User: The target is the bacterial ICEBs1 excisionase: MEKSKKMYVTAEEAAEMLGVSTGYAYKIIRGLNEELKVKGYRTICGKVPTKYFKEKFYGLTVTV

The starting nanobody, numbered sequentially along its chain, is: QLQLVESGGGLVQPGGSLRLSCEASGFTSSDSMDAWYRQAPGKQRELVAFINDVDNRFYADSVKGRFTISRDNAKNTVYLQMNSLRPEDTAIYYCAKLNDTSDEGIRFYWGKGTPVTVSS

The two are predicted to dock like this:
């Protein structure tokens, strides 16, 4: 069910892309979501919009 | 109080080398990712290289084999060795640190940037 929705990057996916533990990835996603909240967007705990994640890590070959 | 200061930028001929340094101060957590980004005029800021929290290194395809990221945690300093420079490497280079300094998760901290110009 989760795979039918491609609009968000999960902590597990971010951990894989960045080579960090899942716990560290959760902290990164929380920080990104705090940035989005300051900009006035709604956020979902534990995941971050794919567009925003790619914006912050643009240039990385995270297509791995 | 939290500060990142880049140095080592400048003007260099194509094929030349520069070494950028980024000294961090005021950070209390040792678990961090350190990165170099660059932004050329009219372009989106792009990630060039990063070291993750377990010391694995990643590079953009455009710089792989030419640039090397490293860090010295005892000096709180991150380096970018840039070899075989090309005109398309011209940009302002920013160091960034992702560090857990708040209850709101890991935050990005940015330096002010150091300009690099590669001109024939």

All structures and effects on binding here are computed predictions, with nothing measured.

How does D53I/D103Y/I106Q in the nanobody fare?

Model: It ranks worse than the starting design, which remains the parent. In the parent, CDR2's Asp53 rests against target Val20 and Tyr24. In CDR3, Asp103's backbone hydrogen-bonds to target Arg30, and Ile106 lies against target Tyr24, Lys27 and Ile28. The variant has no reliable pose, so its contacts cannot explain the drop.

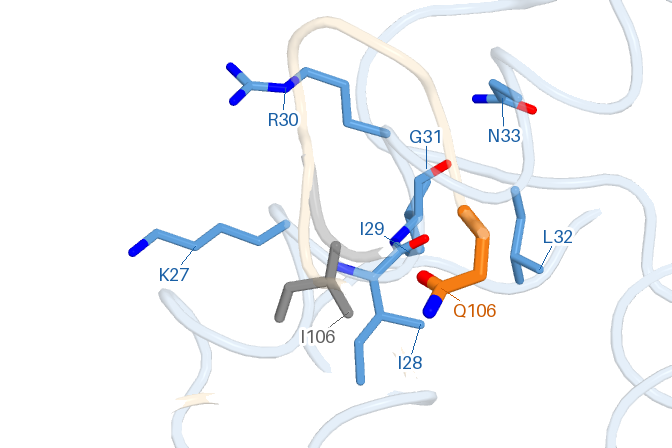
I106Q is overlaid on the parent's pose near target Lys27 and Ile28, with the old side chain gray, the new one orange and target residues blue. Each close-up shows one of several predicted models, with close polar atoms joined by dashes; the discussion ignores those that don't recur across predictions.

User: What about N52E?

Model: This variant ranks worse. Asn52 in CDR2 hydrogen-bonds to the backbone of target Leu18 and Gly19. Glutamate is longer and lacks the amide's hydrogen-bond donor, which may explain the loss, though its placement is uncertain.

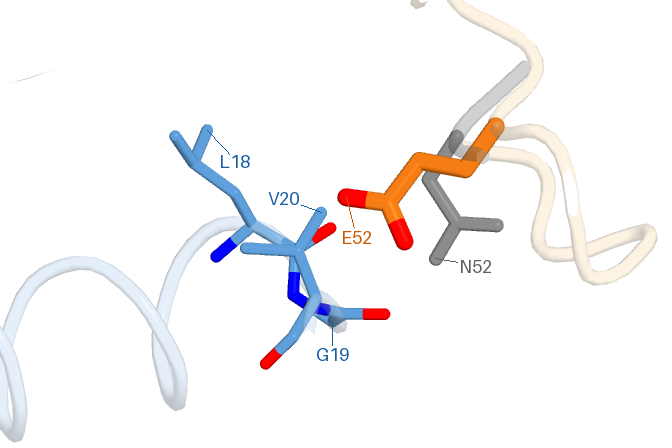
N52E is laid onto the parent's pose beside target Leu18, Gly19 and Val20.

User: And S32T/N52S/D53F/D100N?

Model: It also ranks worse. Ser32 in CDR1 only grazes target Tyr24, but the other changes replace Asn52's hydrogen-bonding amide, Asp53's contact surface and the charge that lets CDR3's Asp100 pair with target Lys27. No dependable pose emerges, and no single change can be blamed.

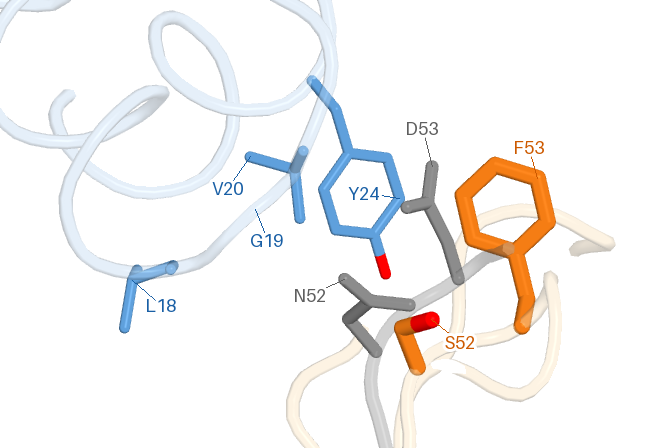
D53F and N52S are overlaid on the parent's pose near target Leu18, Gly19, Val20 and Tyr24.

User: What does D31W do?

Model: The design ranks worse. Asp31 in CDR1 makes only glancing contact with target Tyr24. A bulky indole may be hard to accommodate there, but the modelled complex is too uncertain to show that.

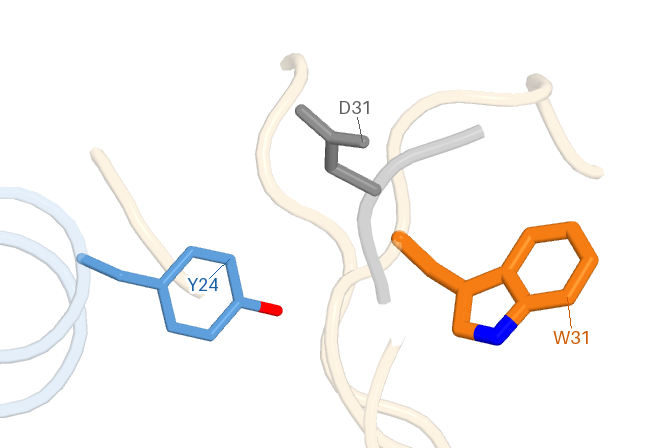
D31W is superimposed on the parent's pose beside target Tyr24.

User: How about D53P?

Model: It ranks better and becomes the parent. Proline meets target Val20 and Tyr24 as aspartate does, while framework Leu47 loses contact with target Leu60. A compact, uncharged ring plausibly suits this largely nonpolar patch better than a carboxylate, and it may also steady CDR2.

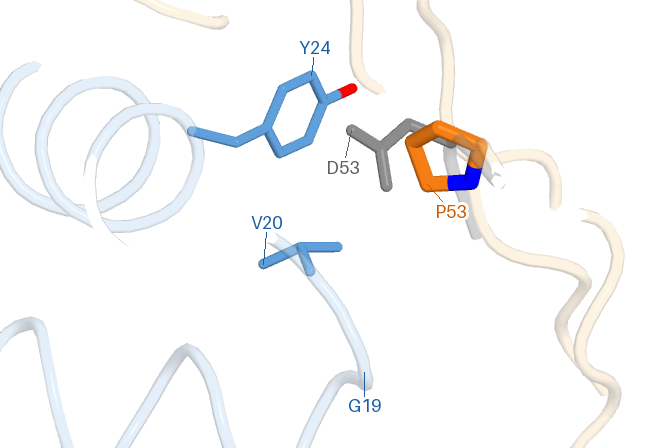
D53P is shown with target Gly19, Val20 and Tyr24.

User: What happens with V54R/D103G/G105Y?

Model: The variant ranks better, so all three changes carry forward. In CDR3, Gly105 hardly reaches the target, whereas Tyr105 spreads over its helical residues Arg30, Gly31 and Glu34. In CDR2, Arg54 leans on target Val20, replacing valine's faint contact with target Gly19. Binder position 103 stays peripheral, but neighboring Glu104 gains a backbone hydrogen bond to target Arg30 and leaves the like-charged target Glu34. Added packing and reduced repulsion may both help.

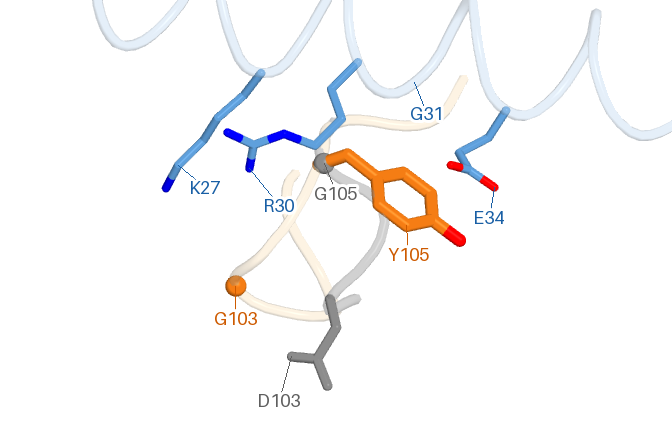
G105Y and D103G appear with target Lys27, Arg30, Gly31 and Glu34.

User: And L98F/Y105D/F108W?

Model: This one ranks far worse. In CDR3, Phe98 keeps leucine's contacts with target Tyr24 and Ile28 but loses target Phe57. Trp108 retains target Phe57 while giving up target Leu32 and Lys56, and Asp105 no longer reaches target Glu34. The larger rings may fit poorly, and the new acid may be unwelcome near that glutamate.

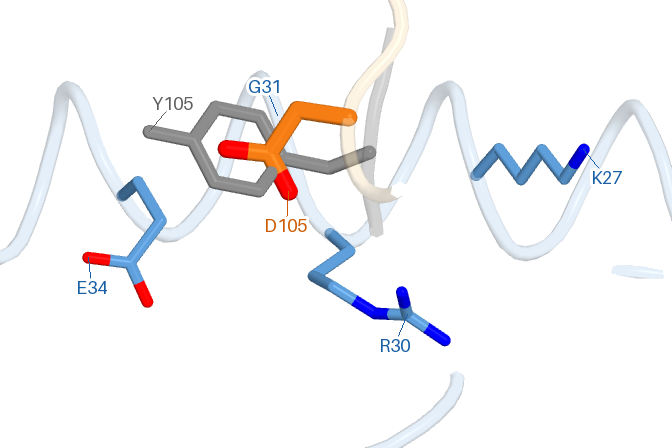
Y105D is shown beside target Lys27, Arg30, Gly31 and Glu34.

User: How does R54N/F58M/Y105N compare?

Model: It ranks worse than the parent. Asn54 trades contact with target Val20 for a hydrogen bond to target Gly19's backbone. Met58 in CDR2 keeps phenylalanine's contact with target Leu60 and adds target Leu18. Asn105 hydrogen-bonds to target Arg30 but loses target Glu34. With gains alongside losses, the contacts do not clearly explain the result.

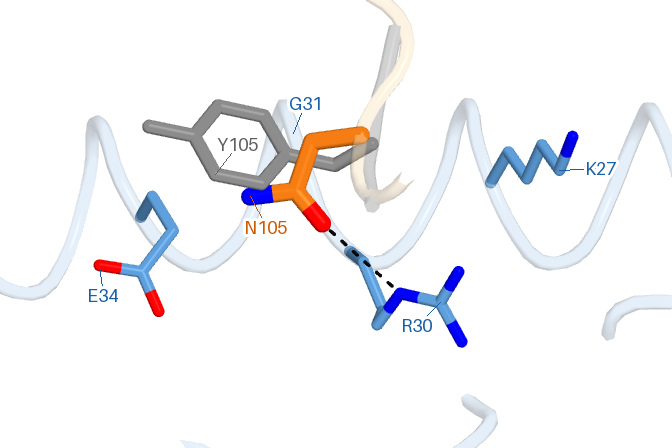
Y105N appears near target Lys27, Arg30, Gly31 and Glu34.

User: What about S32T/F50I/L98Y/G103W?

Model: That combination ranks far worse. Binder Ser32 and Gly103 only brush the target, while CDR2's Phe50 sits against target Leu18, and Leu98 against target Ile28 and Phe57. Disturbing these hydrophobic contacts is a plausible cause, but the variant cannot be placed reliably.

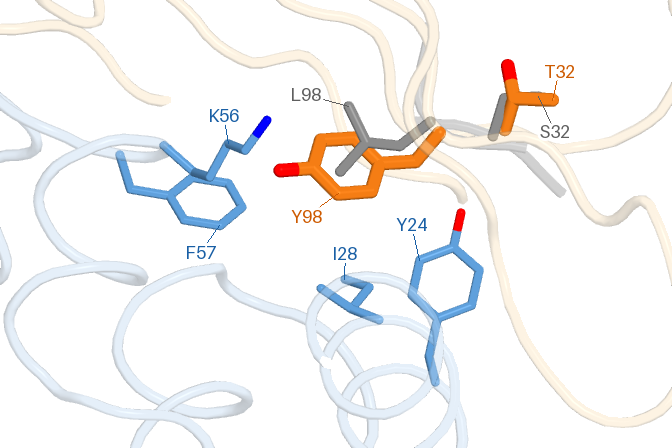
L98Y and S32T are shown with target Tyr24, Ile28, Lys56 and Phe57.

User: And F50S/P53M/R54F?

Model: It too ranks far worse. The parent's three CDR2 residues cover target Leu18, Val20 and Tyr24, and the variant yields no trustworthy pose. Serine removes a large hydrophobic surface and methionine releases proline's backbone constraint, either of which could matter.

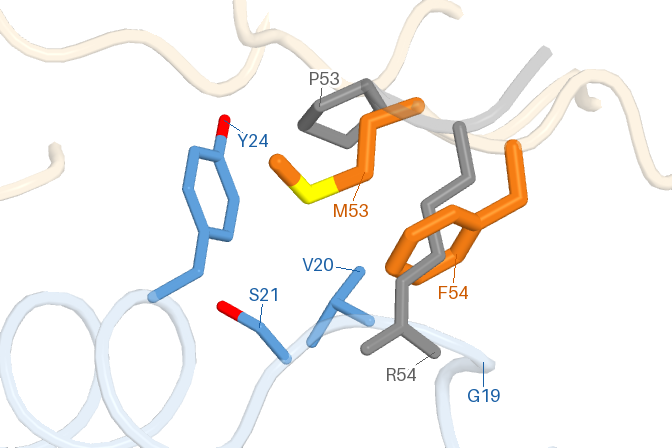
R54F and P53M appear with target Gly19, Val20, Ser21 and Tyr24.

User: What comes of S32M/F50L/Y105E?

Model: The result ranks far worse. The nanobody shifts, with Leu50 meeting target Phe57 in place of phenylalanine's partner, target Leu18. Neither Met32 nor Glu105 holds a steady contact, so Tyr105's packing against the target helix is gone. Every variant so far that replaces Phe50 falls sharply, though always alongside other changes.

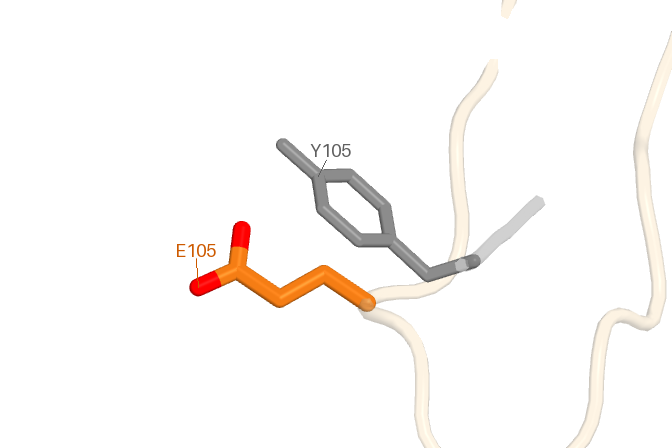
Y105E is shown with the parent laid onto the new pose and no target residue close enough to draw.

User: How about N52G/F58Y/D100W?

Model: It ranks worse. Gly52 loses asparagine's hydrogen bonds to the target backbone, and Trp100 touches target Lys27 without aspartate's salt bridge. Tyr58 keeps the contact with target Leu60 and adds hydrogen bonds to the backbone of target Gly59 and Thr61. The losses seem to outweigh this gain and a new salt bridge from binder Glu104 to target Arg30.

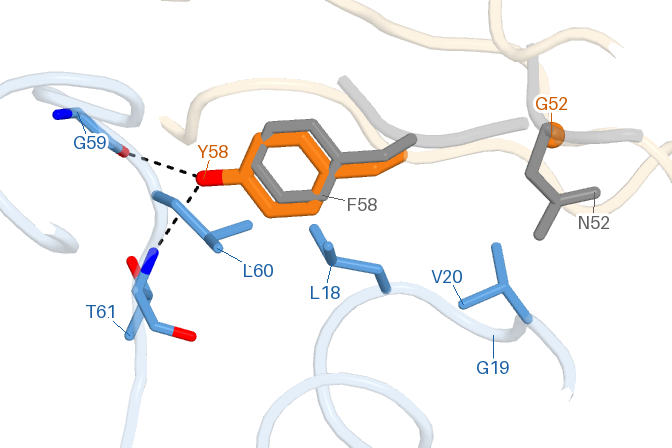
F58Y and N52G appear with target Leu18, Gly19, Gly59, Leu60 and Thr61.

User: What does I106Q do alone?

Model: Alone, it ranks far worse. Ile106 nestles against target Tyr24, Lys27 and Ile28 and shares a backbone-to-backbone hydrogen bond with that lysine. With glutamine, no convincing pose is found. Since this is the only change, it suggests that a polar amide is a poor substitute for hydrocarbon at this site.

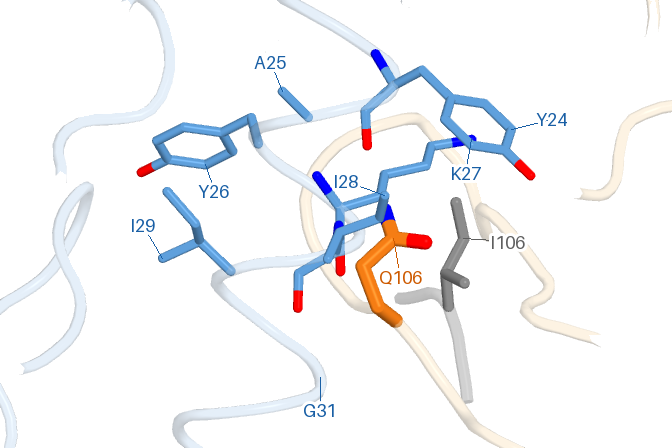
I106Q is overlaid on the parent's pose near target Tyr24, Lys27 and Ile28.

User: And D31N/N52T/P53N/I106V?

Model: It ranks about the same, and the parent stays. Asn31 preserves the packing and backbone hydrogen bond that Asp31 now makes with target Tyr24, and Val106 preserves isoleucine's contacts. Thr52 gives up the bonds to the target backbone but touches target Val20, which Asn53 leaves while staying against target Tyr24. The changes may be individually mild or may offset each other.

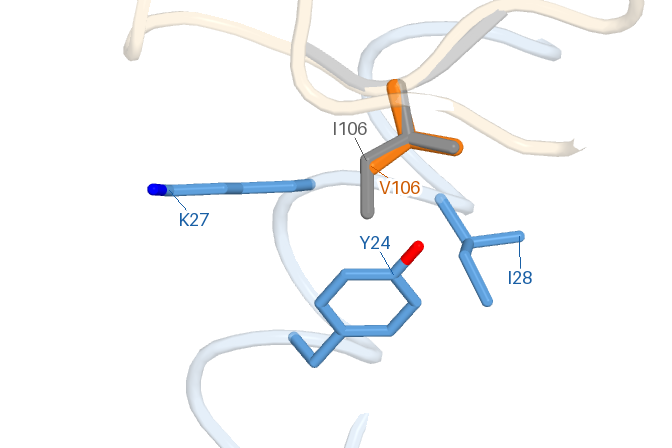
I106V is shown against target Tyr24, Lys27 and Ile28.

User: What about D31E/N52D/P53I?

Model: This variant ranks far worse. The parent's residues here engage target Tyr24 and the stretch from target Leu18 to Val20, but the new contacts cannot be predicted with confidence. Aspartate, like glutamate earlier, removes Asn52's side-chain donor and adds charge, a possible cause that this combination does not isolate.

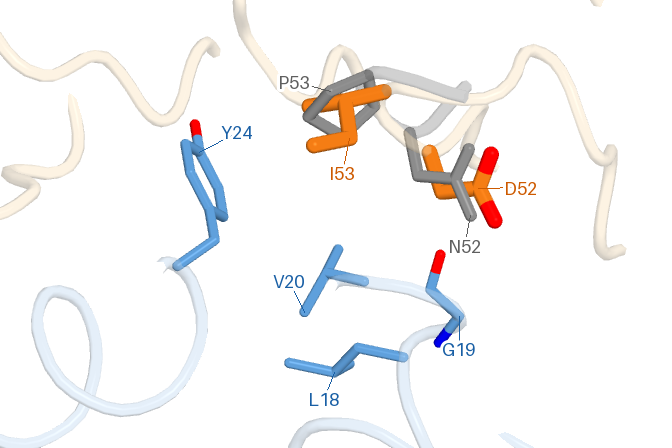
N52D and P53I appear beside target Leu18, Gly19, Val20 and Tyr24.

User: How does D31N/P53N/F58Y do?

Model: It ranks better and takes over as the parent. Tyr58 again stays against target Leu60 while hydrogen-bonding to the backbone of target Gly59 and Thr61, a role suited to its added hydroxyl. Asn31 and Asn53 maintain contact with target Tyr24, and binder Asn52 picks up the contact with target Val20 that position 53 loses. Tyrosine plausibly helps now that Asn52 and Asp100 are intact, although no variant tests it alone.

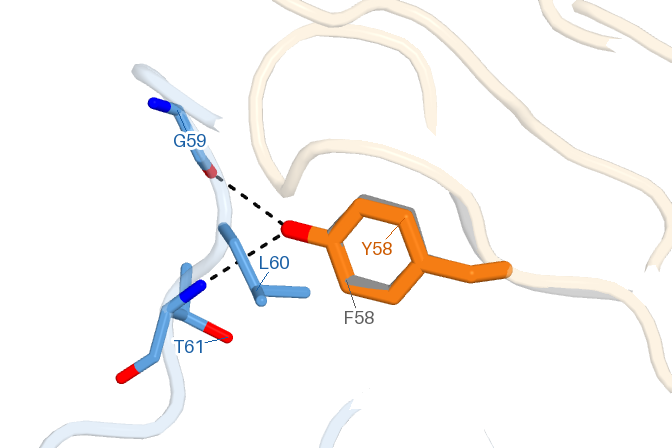
F58Y is shown with target Gly59, Leu60 and Thr61.

User: And N56S/D100E/T101V/I106L?

Model: The design ranks better, making it the new parent. Glu100 keeps the salt bridge to target Lys27, and Leu106 reproduces isoleucine's contacts. Ser56 in CDR2 loses a marginal contact with target Gly19, and CDR3 position 101 has no steady partner before or after. Binder Leu98 even loses target Tyr24 and Phe57, and Tyr105 loses target Glu34, so the contacts leave the improvement unexplained.

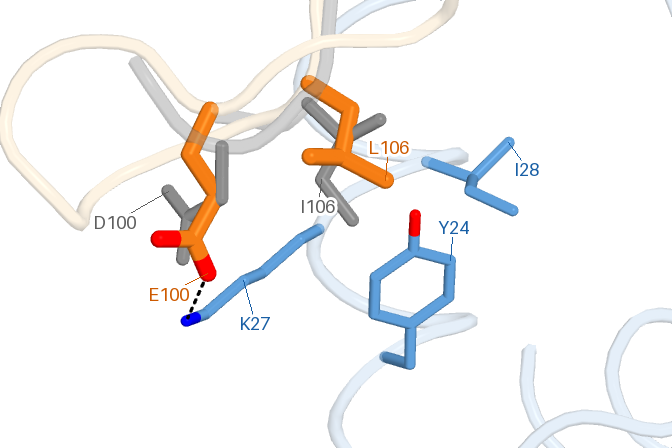
I106L and D100E appear with target Tyr24, Lys27 and Ile28.

User: What about T28I/M33I/R57I/L106V?

Model: It ranks far worse, and the parent is kept. In CDR1, Met33 touches target Leu18 and hydrogen-bonds through its backbone to target Tyr24, whereas Ile33 merely rests against that tyrosine. Val106 keeps leucine's contacts, and binder positions 28 and 57 have no steady target partner in either design. Suspicion falls on the shorter, branched side chain at 33, though the other changes may contribute.

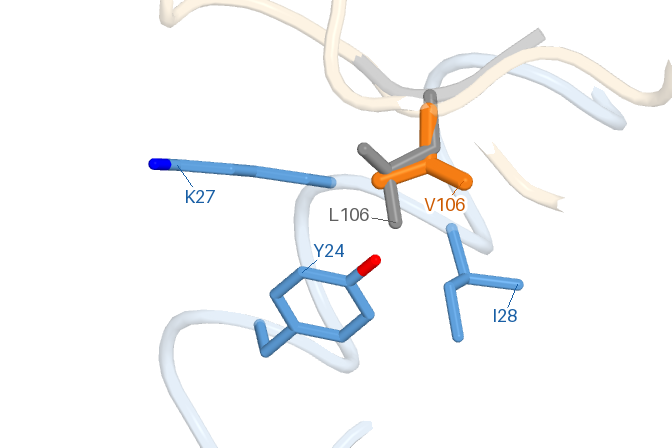
L106V is shown beside target Tyr24, Lys27 and Ile28.

User: Which design is best overall, and what does this target want from a binder?

Model: The best carries D31N/D53N/V54R/N56S/F58Y/D100E/T101V/D103G/G105Y/I106L. It ranks far better than the start and has a confidently predicted interface. Its sequence is: QLQLVESGGGLVQPGGSLRLSCEASGFTSSNSMDAWYRQAPGKQRELVAFINNRDSRYYADSVKGRFTISRDNAKNTVYLQMNSLRPEDTAIYYCAKLNEVSGEYLRFYWGKGTPVTVSS

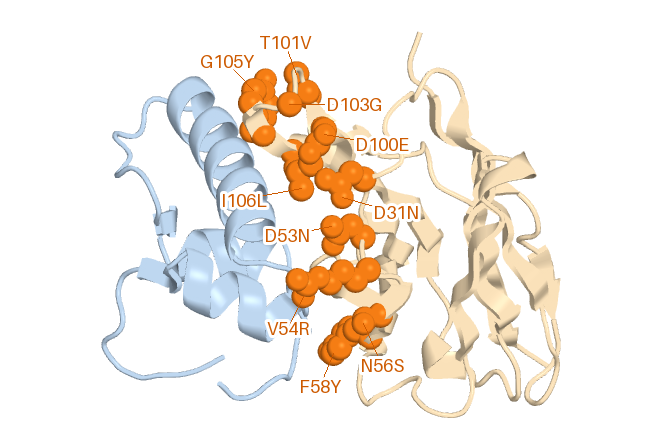
The whole final complex shows the target in pale blue and the binder in pale orange, with side chains that differ from the start as orange spheres.

Along the target helix, the predictions favor an aliphatic residue at binder position 106 against target Tyr24, Lys27 and Ile28, an acid at 100 for target Lys27, and tyrosine at 105 over target Arg30 and Gly31. Binder Leu98 meets target Ile28, and Phe108 meets target Leu32, Lys56 and Phe57.

Around target Leu18 to Tyr24, they favor the binder's hydrophobic Met33 and Phe50, Asn52's amide for bonding to the target backbone, and a compact, uncharged residue at 53, supported by Asn31 and Arg54. Binder Tyr58 bonds to the target loop at Gly59 and Thr61, while the unchanged framework residues Tyr37, Gln44, Glu46 and Leu47 engage target Lys56, Tyr58 and Leu60.

Single changes argue most directly against glutamine at binder position 106, glutamate at 52 and tryptophan at 31. Less directly, the combined changes disfavor replacing binder Met33, Phe50 or Tyr105, removing the charge at 100, or enlarging 98 and 108.